# Nanobody mutations against dihydrodipicolinate reductase

Our target is dihydrodipicolinate reductase: MKNAFVGGLLAIMSAAPAAAQDYRPVTDKAEFLSLLAGKNLSNRLYAVNLAVSPDGTIAGTGAGWDITGTWSWQDGFFCREMSWGGDPIPYNCQLVEVAGNDMRFTIDQGAGDSASFRLR

Our starting nanobody, numbered sequentially along its chain: DVQLVESGGGLVQAGGSLRLSCAASGFTFSDVNVYWGRQAPGKGREWVSGINGVYGNIAYASSVKGRFTISRDNAKNTLYLQMNNLKPEDTALYYCAKLEIRDYAPYLYWGQGTQVTVSS

Here is the predicted structure of the unmutated complex.
């Protein structure tokens, strides 16, 4: 009865999927950056707030701890390496999908587990 | 196997205090990022407070800051939440959790929870 929340970029699906919205892939780097456009990725369950910057950096906080990292766009995937509160999160390339103001990241190029974030 | 067992919940009047405990087994509690979360009736689960395992820094959700105190006793492998000046809106099932980085992503493992009910 351990409740494990599975993660992509970071964190946990805390809400039911948006049943009225369909996620679509974002495979173009320019589109990805346009969707981010000065917004942060937010997940309220973990109190996560991340800035993913065009210069290839990730910075923010999660549950009061620093989150830092780097990212690049490789073959249509968001590839990142990060640290959360001193714990390394190893390099992985993720499928990015969007539904309105929600963005979903799926590890192992879309084959693994997912996490969703609100664009704020 | 990782186990997290919460206790110390109960019925208390507004303004009262409770102390929650979370006994951990199957891992060394030191150097592990740990959280308290809660789920109010009909709501999603939310983060309440956390301790960074390596650096020991502590954070609180704004709704509980100044009223709740998180602490741990590594010798007893136990996490605590001292809750003072309780309000009816603090009524929830309270869970402890640990963060695990695996398969290139962060995962949160929760216990089964302990019920806190604050009457007005």
């Amino acid at each position: 009865m351990k409740n494990a929340f599975v993660g992509g970029l970071l964190a946990i699906m805390s809400a039911a999927p948006a049943a009225a919205q369909d996620y679509r892939p974002v495979t173009d780097k320019a589109e990805f950056l346009s969707l981010l456009a000065g917004k942060n990725l937010s997940n309220r369950l973990y109190a996560v707030n991340l800035a993913v910057s065009p210069d290839g950096t990730i910075a923010g906080t999660g549950a009061g701890w620093d989150i830092t990292g780097t990212w690049s766009w490789q073959d249509g995937f968001f590839c990142r390496e990060m640290s959360w509160g001193g714990d390394p999160i190893p390099y992985n390339c993720q499928l990015v999908e969007v539904a309105g103001n929600d963005m979903r990241f799926t590890i192992d190029q879309g084959a693994g587990d997912s996490a969703s974030f609100r664009l704020r | 196997d990782v186990q997290l067992v919460e206790s110390g919940g109960g019925l208390v009047q507004a303004g009262g205090s409770l102390r929650l405990s979370c006994a951990a087994s199957g891992f060394t509690f030191s150097d592990v990022n740990v959280y308290w979360g809660r789920q109010a009736p009909g709501k999603g689960r939310e983060w309440v407070s956390g301790i960074n395992g390596v650096y020991g820094n502590i954070a609180y959700a704004s709704s509980v800051k100044g009223r709740f105190t998180i602490s741990r006793d590594n010798a007893k492998n136990t996490l605590y939440l001292q809750m003072n000046n309780l309000k009816p809106e603090d009524t929830a099932l309270y869970y402890c959790a640990k963060l695990e980085i695996r398969d290139y992503a962060p995962y949160l493992y929760w216990g089964q929870g302990t019920q806190v009910t604050v009457s007005s």

All structures and binding outcomes here are computed, and none has been checked by experiment.

Trial 1. We begin with I51L+Y107N. In the binder's CDR2, I51 only grazes target W65, while Y107 in CDR3 rests on target F5 and V6 and hydrogen-bonds to D113. Following these mutations, the complex is predicted to be less stable, so the starting design remains the current lead. The variant cannot be placed reliably, but asparagine may be too short to replace the tyrosine.

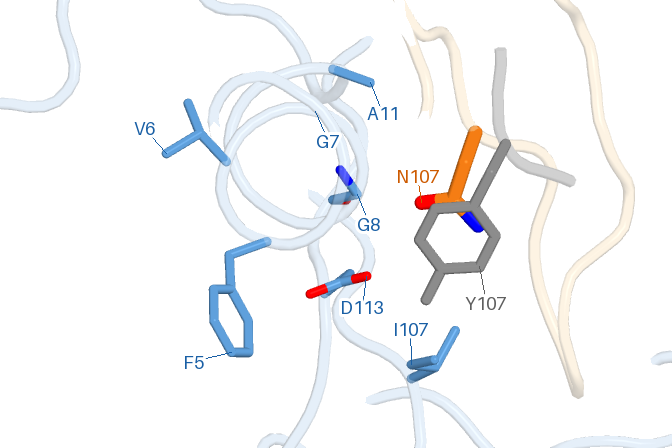
Y107N near target F5, V6 and D113, with the old side chain gray, the new one orange and target residues blue. Dashes in these pictures mark polar contacts in a single prediction; the text goes by what most predictions agree on, which may be fewer bonds.

Trial 2. Next is Y107F+L108E. Binder Y107 bonds to target D113, and its neighbor L108 lies against target Y46, with backbone hydrogen bonds to F5 and Y46. The modelled binder holds on more loosely than the current lead does. Its pose is uncertain; losing the hydroxyl or putting charge at a hydrophobic contact could each be responsible.

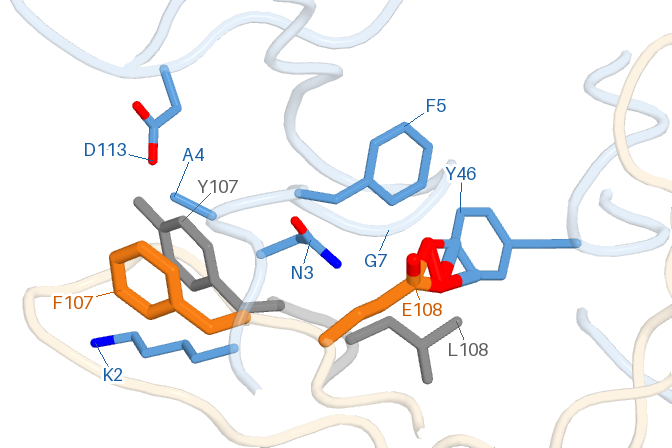
Y107F+L108E with target F5, Y46 and D113.

Trial 3. Now consider G53R+L99M. Binder G53 has no lasting contact, and L99 sits against target W84. With this pair, the predicted binding ranks above the current lead's, and we carry both forward. R53 forms a salt bridge with target D87, while M99 keeps the W84 contact. The new charge pair is a plausible reason, though neither mutation is tested alone.

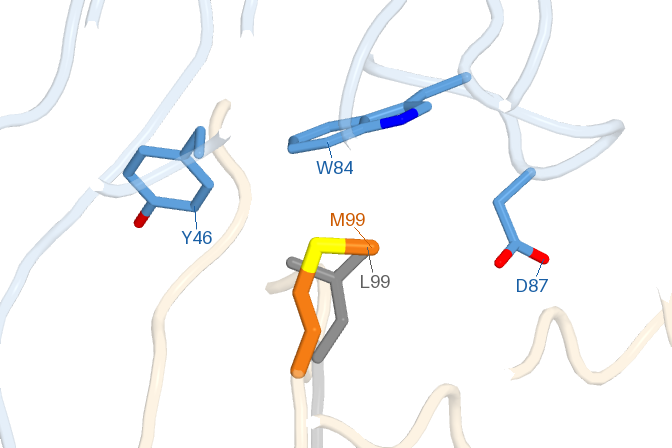
L99M with target Y46, W84 and D87.

Trial 4. Y104W+Y109H changes two CDR3 aromatics. Y104 lies against target P90 and N92, its backbone bonded to R80, and Y109 touches target A4. The computed complex is less stable, and we keep neither. No dependable pose emerges, so we can only suspect that tryptophan is too bulky or that histidine packs less well.

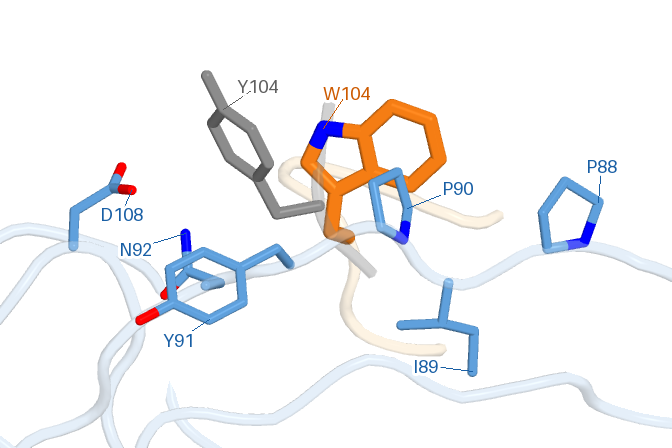
Y104W with target P90, Y91 and N92.

Trial 5. We stay in CDR3 with P106N+L108D. P106 nestles against target G8, W84 and I89; L108 touches target Y46 and pairs backbones with F5. The binder is predicted to hold on far more loosely than the current lead does. The new contacts are unresolved, but polar side chains probably suit this hydrophobic surface poorly, and removing proline may loosen the loop.

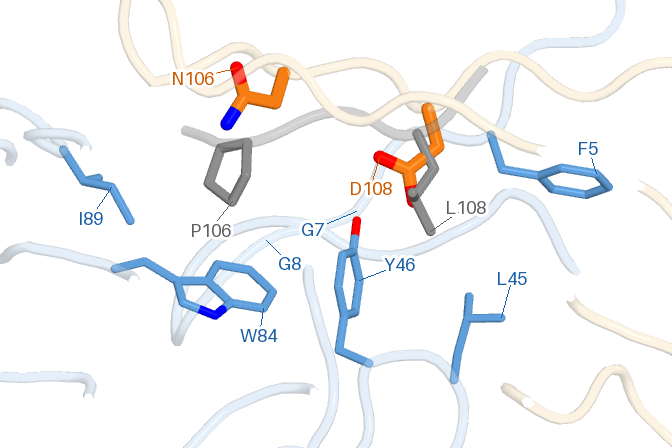
P106N+L108D laid onto the earlier design's pose, with target F5, Y46, W84 and I89.

Trial 6. In V54H+A105L, the CDR2 valine starts against target G86, and the CDR3 alanine hardly reaches target I89. The variant's expected binding ranks above the current lead's, so it takes over. The pose shifts: L105 meets target I107, D113 and S114, binder Y104 gains target I107, and binder P106 gains target Y46. Binder W110 leaves target F5, and H54 has no stable partner. Leucine plausibly fills space that alanine leaves empty, although the pair is only judged together.

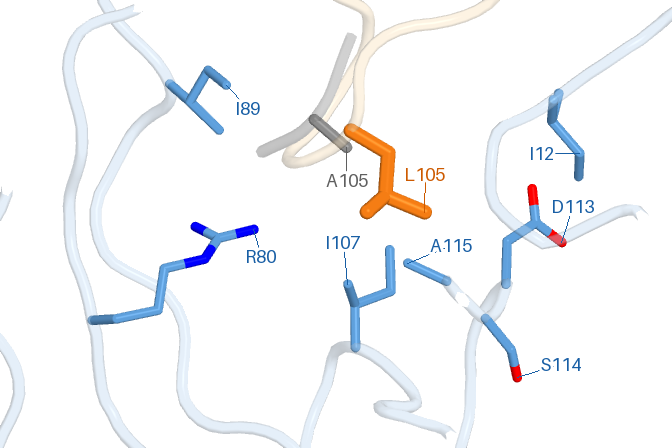
A105L with target I89, I107, D113 and S114.

Trial 7. Next comes D103G+Y107F. Binder D103 brushes target P90, while Y107 now lies on target L10 and I12 and still bonds to D113. Following the change, the modelled complex is less stable, and the current lead stays. G103 still brushes P90, but F107 only skims target Y46 and D113. Phenylalanine lacks the hydroxyl for that hydrogen bond, which is the likely cost.

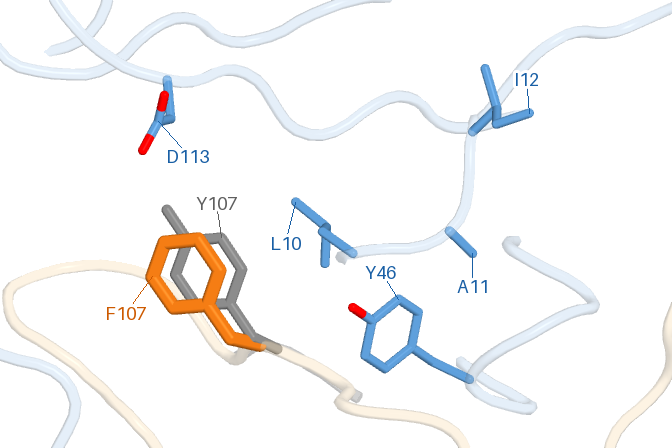
Y107F with target L10, I12, Y46 and D113.

Trial 8. We move to CDR1 with N33Y+Y35I. Both residues touch target W65; N33 also bonds to target D87, and Y35 contacts target A63. The predicted grip is about as tight as the current lead's, so neither is adopted. Y33 keeps both partners and adds a bond to the target's W84 backbone, and binder M99 gains target Y46, but I35 loses contact. Gains and losses may cancel.

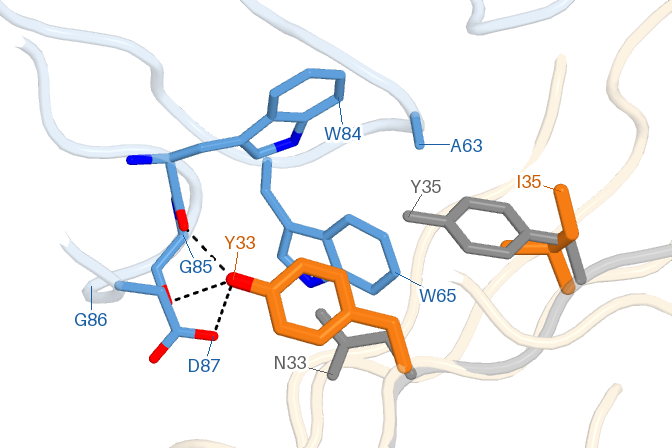
N33Y+Y35I with target A63, W65, W84 and D87.

Trial 9. Take I101V+Y107F. In CDR3, I101 leans on target D87 and I89, and Y107 engages target L10, I12 and D113. In predicted binding, the variant ranks far below the current lead. V101 retains only I89, and F107 again loses the hydrogen bond. The drop exceeds that of trial 7, suggesting that the shorter valine adds a cost, or that D103G softens the loss there.

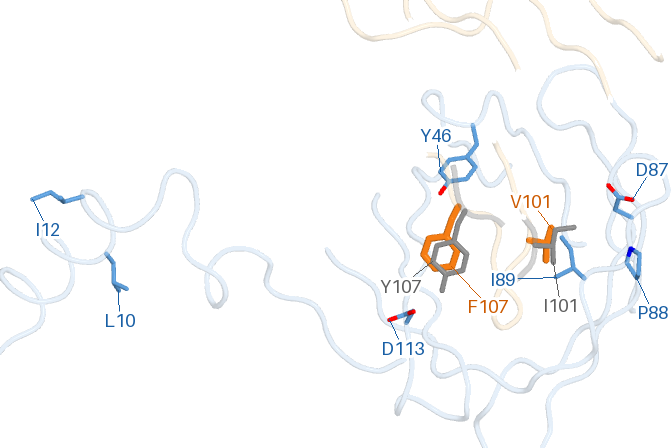
I101V+Y107F with target D87, I89 and D113.

Trial 10. Y35M+I51N replaces a binder tyrosine lying on target A63 and W65, and an isoleucine at the edge of W65. The computed complex is about equally stable, and the current lead stands. M35 keeps W65 and N51 remains marginal, while binder H54 and M99 gain target G86 and W65, respectively. The ring at position 35 seems replaceable when other contacts compensate.

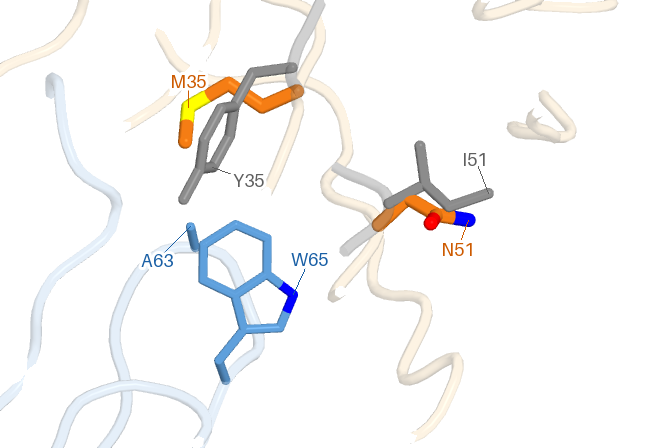
Y35M+I51N with target A63 and W65.

Trial 11. Back in CDR3, we have E100M+L105I. E100 grazes target M1, and L105 covers target I107, D113 and S114. The binder is expected to hold on far more loosely than the current lead does. M100 finds no partner and I105 keeps leucine's, but the pose shifts. Binder P106 leaves target Y46, Y107 loses its bond to target D113, and binder D103 approaches that same negative charge. Isoleucine's branching near the backbone may displace the loop, though E100M could contribute.

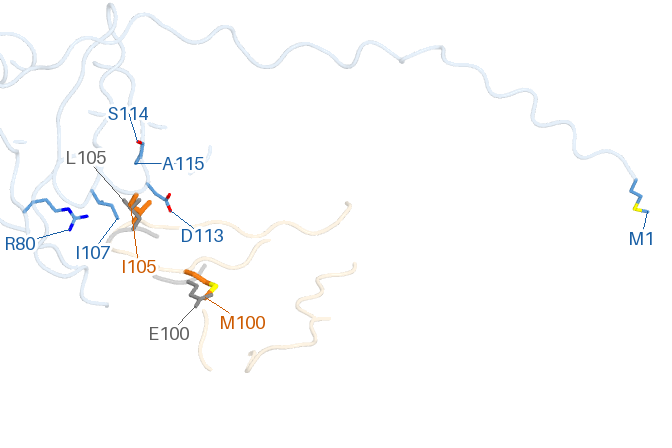
E100M+L105I with target M1, I107, D113 and S114.

Trial 12. Now N33H+M99G. Binder N33 contacts target W65 and D87, and M99 rests on target W84. With these mutations, modelled binding falls far below the current lead's. H33 preserves its partners and adds target G85 and a W84 backbone bond, whereas G99 loses contact. Although binder I101 now reaches W84, the likelier culprit is glycine, which removes hydrophobic bulk and makes CDR3 more flexible.

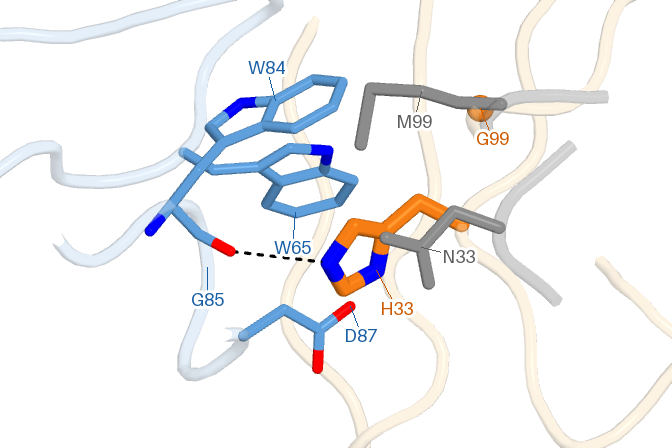
N33H+M99G with target W65, W84, G85 and D87.

Trial 13. G50Y+N52S alters CDR2, where G50 scarcely meets target W65 and N52 lies against it. The predicted complex is much less stable. Y50 contacts W65, but S52 disengages and the pose shifts, separating binder Y35 from W65 and binder A59 from target G64. A large ring replacing glycine may wedge the surfaces apart, and the shorter serine may add to the loss.

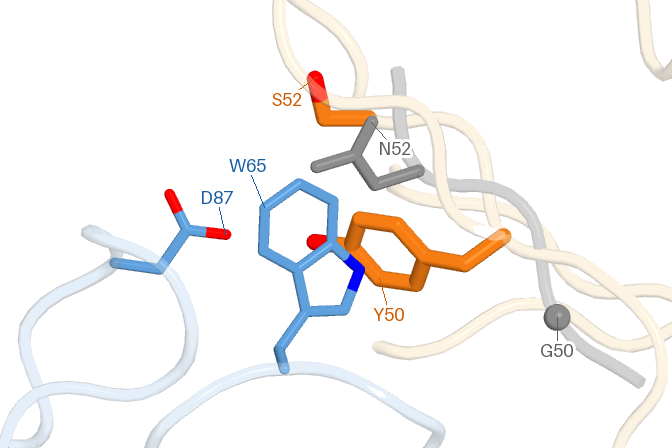
G50Y+N52S with target W65 and D87.

Trial 14. In I101Q+R102I, the binder's isoleucine starts on target D87 and I89, and its arginine skims target M1 and L10. The computed hold is looser than the current lead's. Q101 keeps I89 and bonds to the target's P88 backbone, while I102 makes no lasting contact. Perhaps one hydrogen bond cannot repay the cost of burying a polar amide.

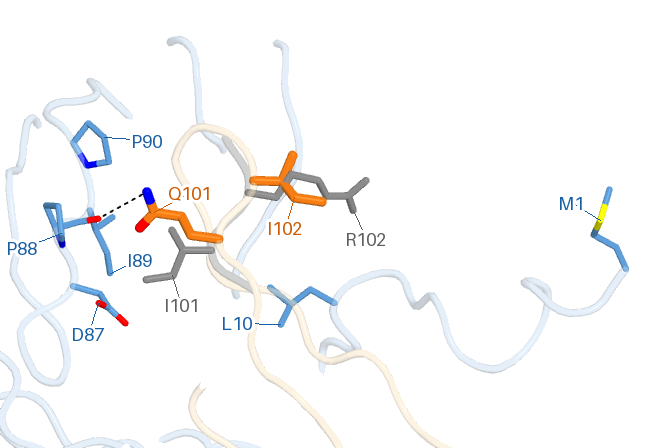
I101Q+R102I with target D87, P88 and I89.

Trial 15. Consider F29L+D103G. F29 in CDR1 has no regular target partner, and D103 in CDR3 only brushes target P90. The variant ranks above the current lead in predicted binding, and we keep both mutations. Neither position gains contacts; elsewhere, binder H54 gains target G86 and binder A59 loses target G64. These contacts do not clearly explain the improvement.

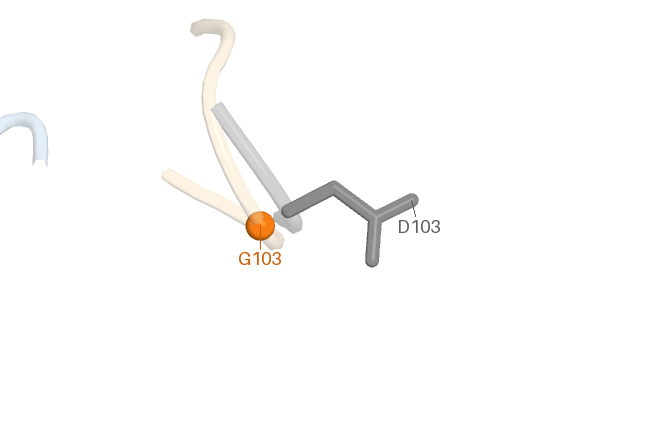
D103G, with no target residue close enough to draw.

Trial 16. Y55D+R102E changes a CDR2 and a CDR3 residue, neither in steady contact with the target. Following these mutations, the modelled complex is more stable, and this becomes the current lead. Both new side chains also stay clear, while binder H54 gains target D87. An indirect effect of charge or loop shape is possible, but the cause is unclear.

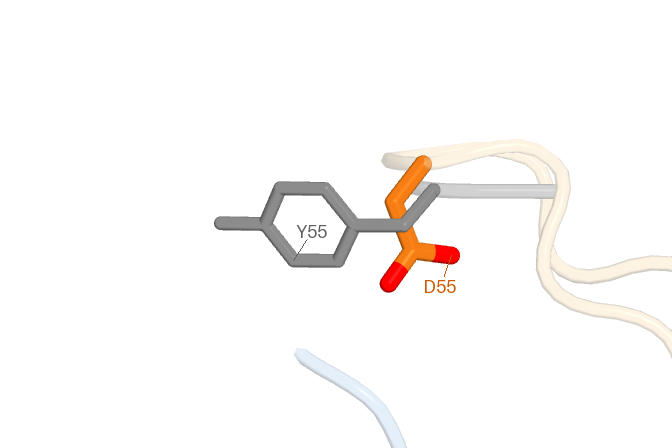
Y55D, with no target residue close enough to draw.

Trial 17. Here we have N33R+N57S. Binder N33 touches target W65 and bonds to D87, and N57 in CDR2 grazes W65. The binder is predicted to hold on about as tightly as the current lead, which stays. R33 contacts target W65 and W84, bonds to the W84 backbone and forms a salt bridge with D87; S57 bonds to W65. Binder A59, I101 and E102 gain target W65, D87 and K2, respectively. The cost of stripping water from polar groups may offset these additions.

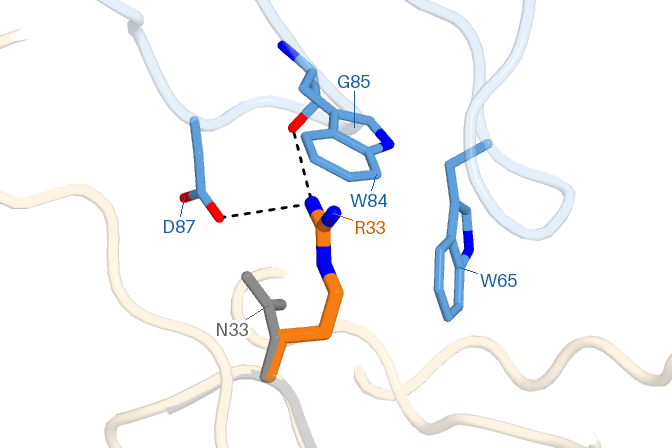
N33R, with the old binder laid onto the new pose, beside target W65, W84 and D87.

The best design overall comes from trial 16. It carries F29L+G53R+V54H+Y55D+L99M+R102E+D103G+A105L and is predicted to bind far better than the start, with a confidently modelled interface.

Its sequence is: DVQLVESGGGLVQAGGSLRLSCAASGFTLSDVNVYWGRQAPGKGREWVSGINRHDGNIAYASSVKGRFTISRDNAKNTLYLQMNNLKPEDTALYYCAKMEIEGYLPYLYWGQGTQVTVSS

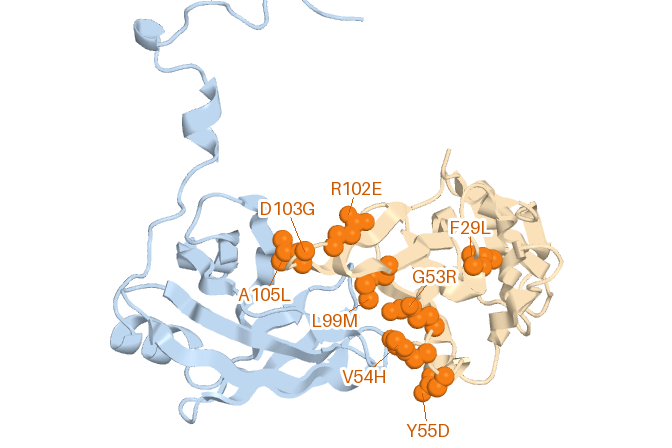
The final complex, with the target pale blue, the binder pale orange and side chains that differ from the start as orange spheres.

So what does this target want? The predictions favor a largely hydrophobic CDR3: M99 on target W84, I101 on target I89, Y104 on target P90 to N92, L105 on target I107, and P106 and L108 on target Y46. They also favor tyrosine at binder position 107, hydrogen-bonded to target D113.

Around target D87, they favor polar or positive partners, here the binder's N33, R53 and H54. Binder Y35 and N52 cover target W65, while framework R45, W47 and W110 add packing. Binder positions 33 and 35 tolerate some substitution.

Because mutations come in pairs, individual blame remains an inference. Still, the predictions argue against giving the binder bulk at 50, glycine at 99, smaller or polar residues at 101, acids at 108, or a replacement for P106 or Y107. Extra contacts alone do not ensure better predicted binding.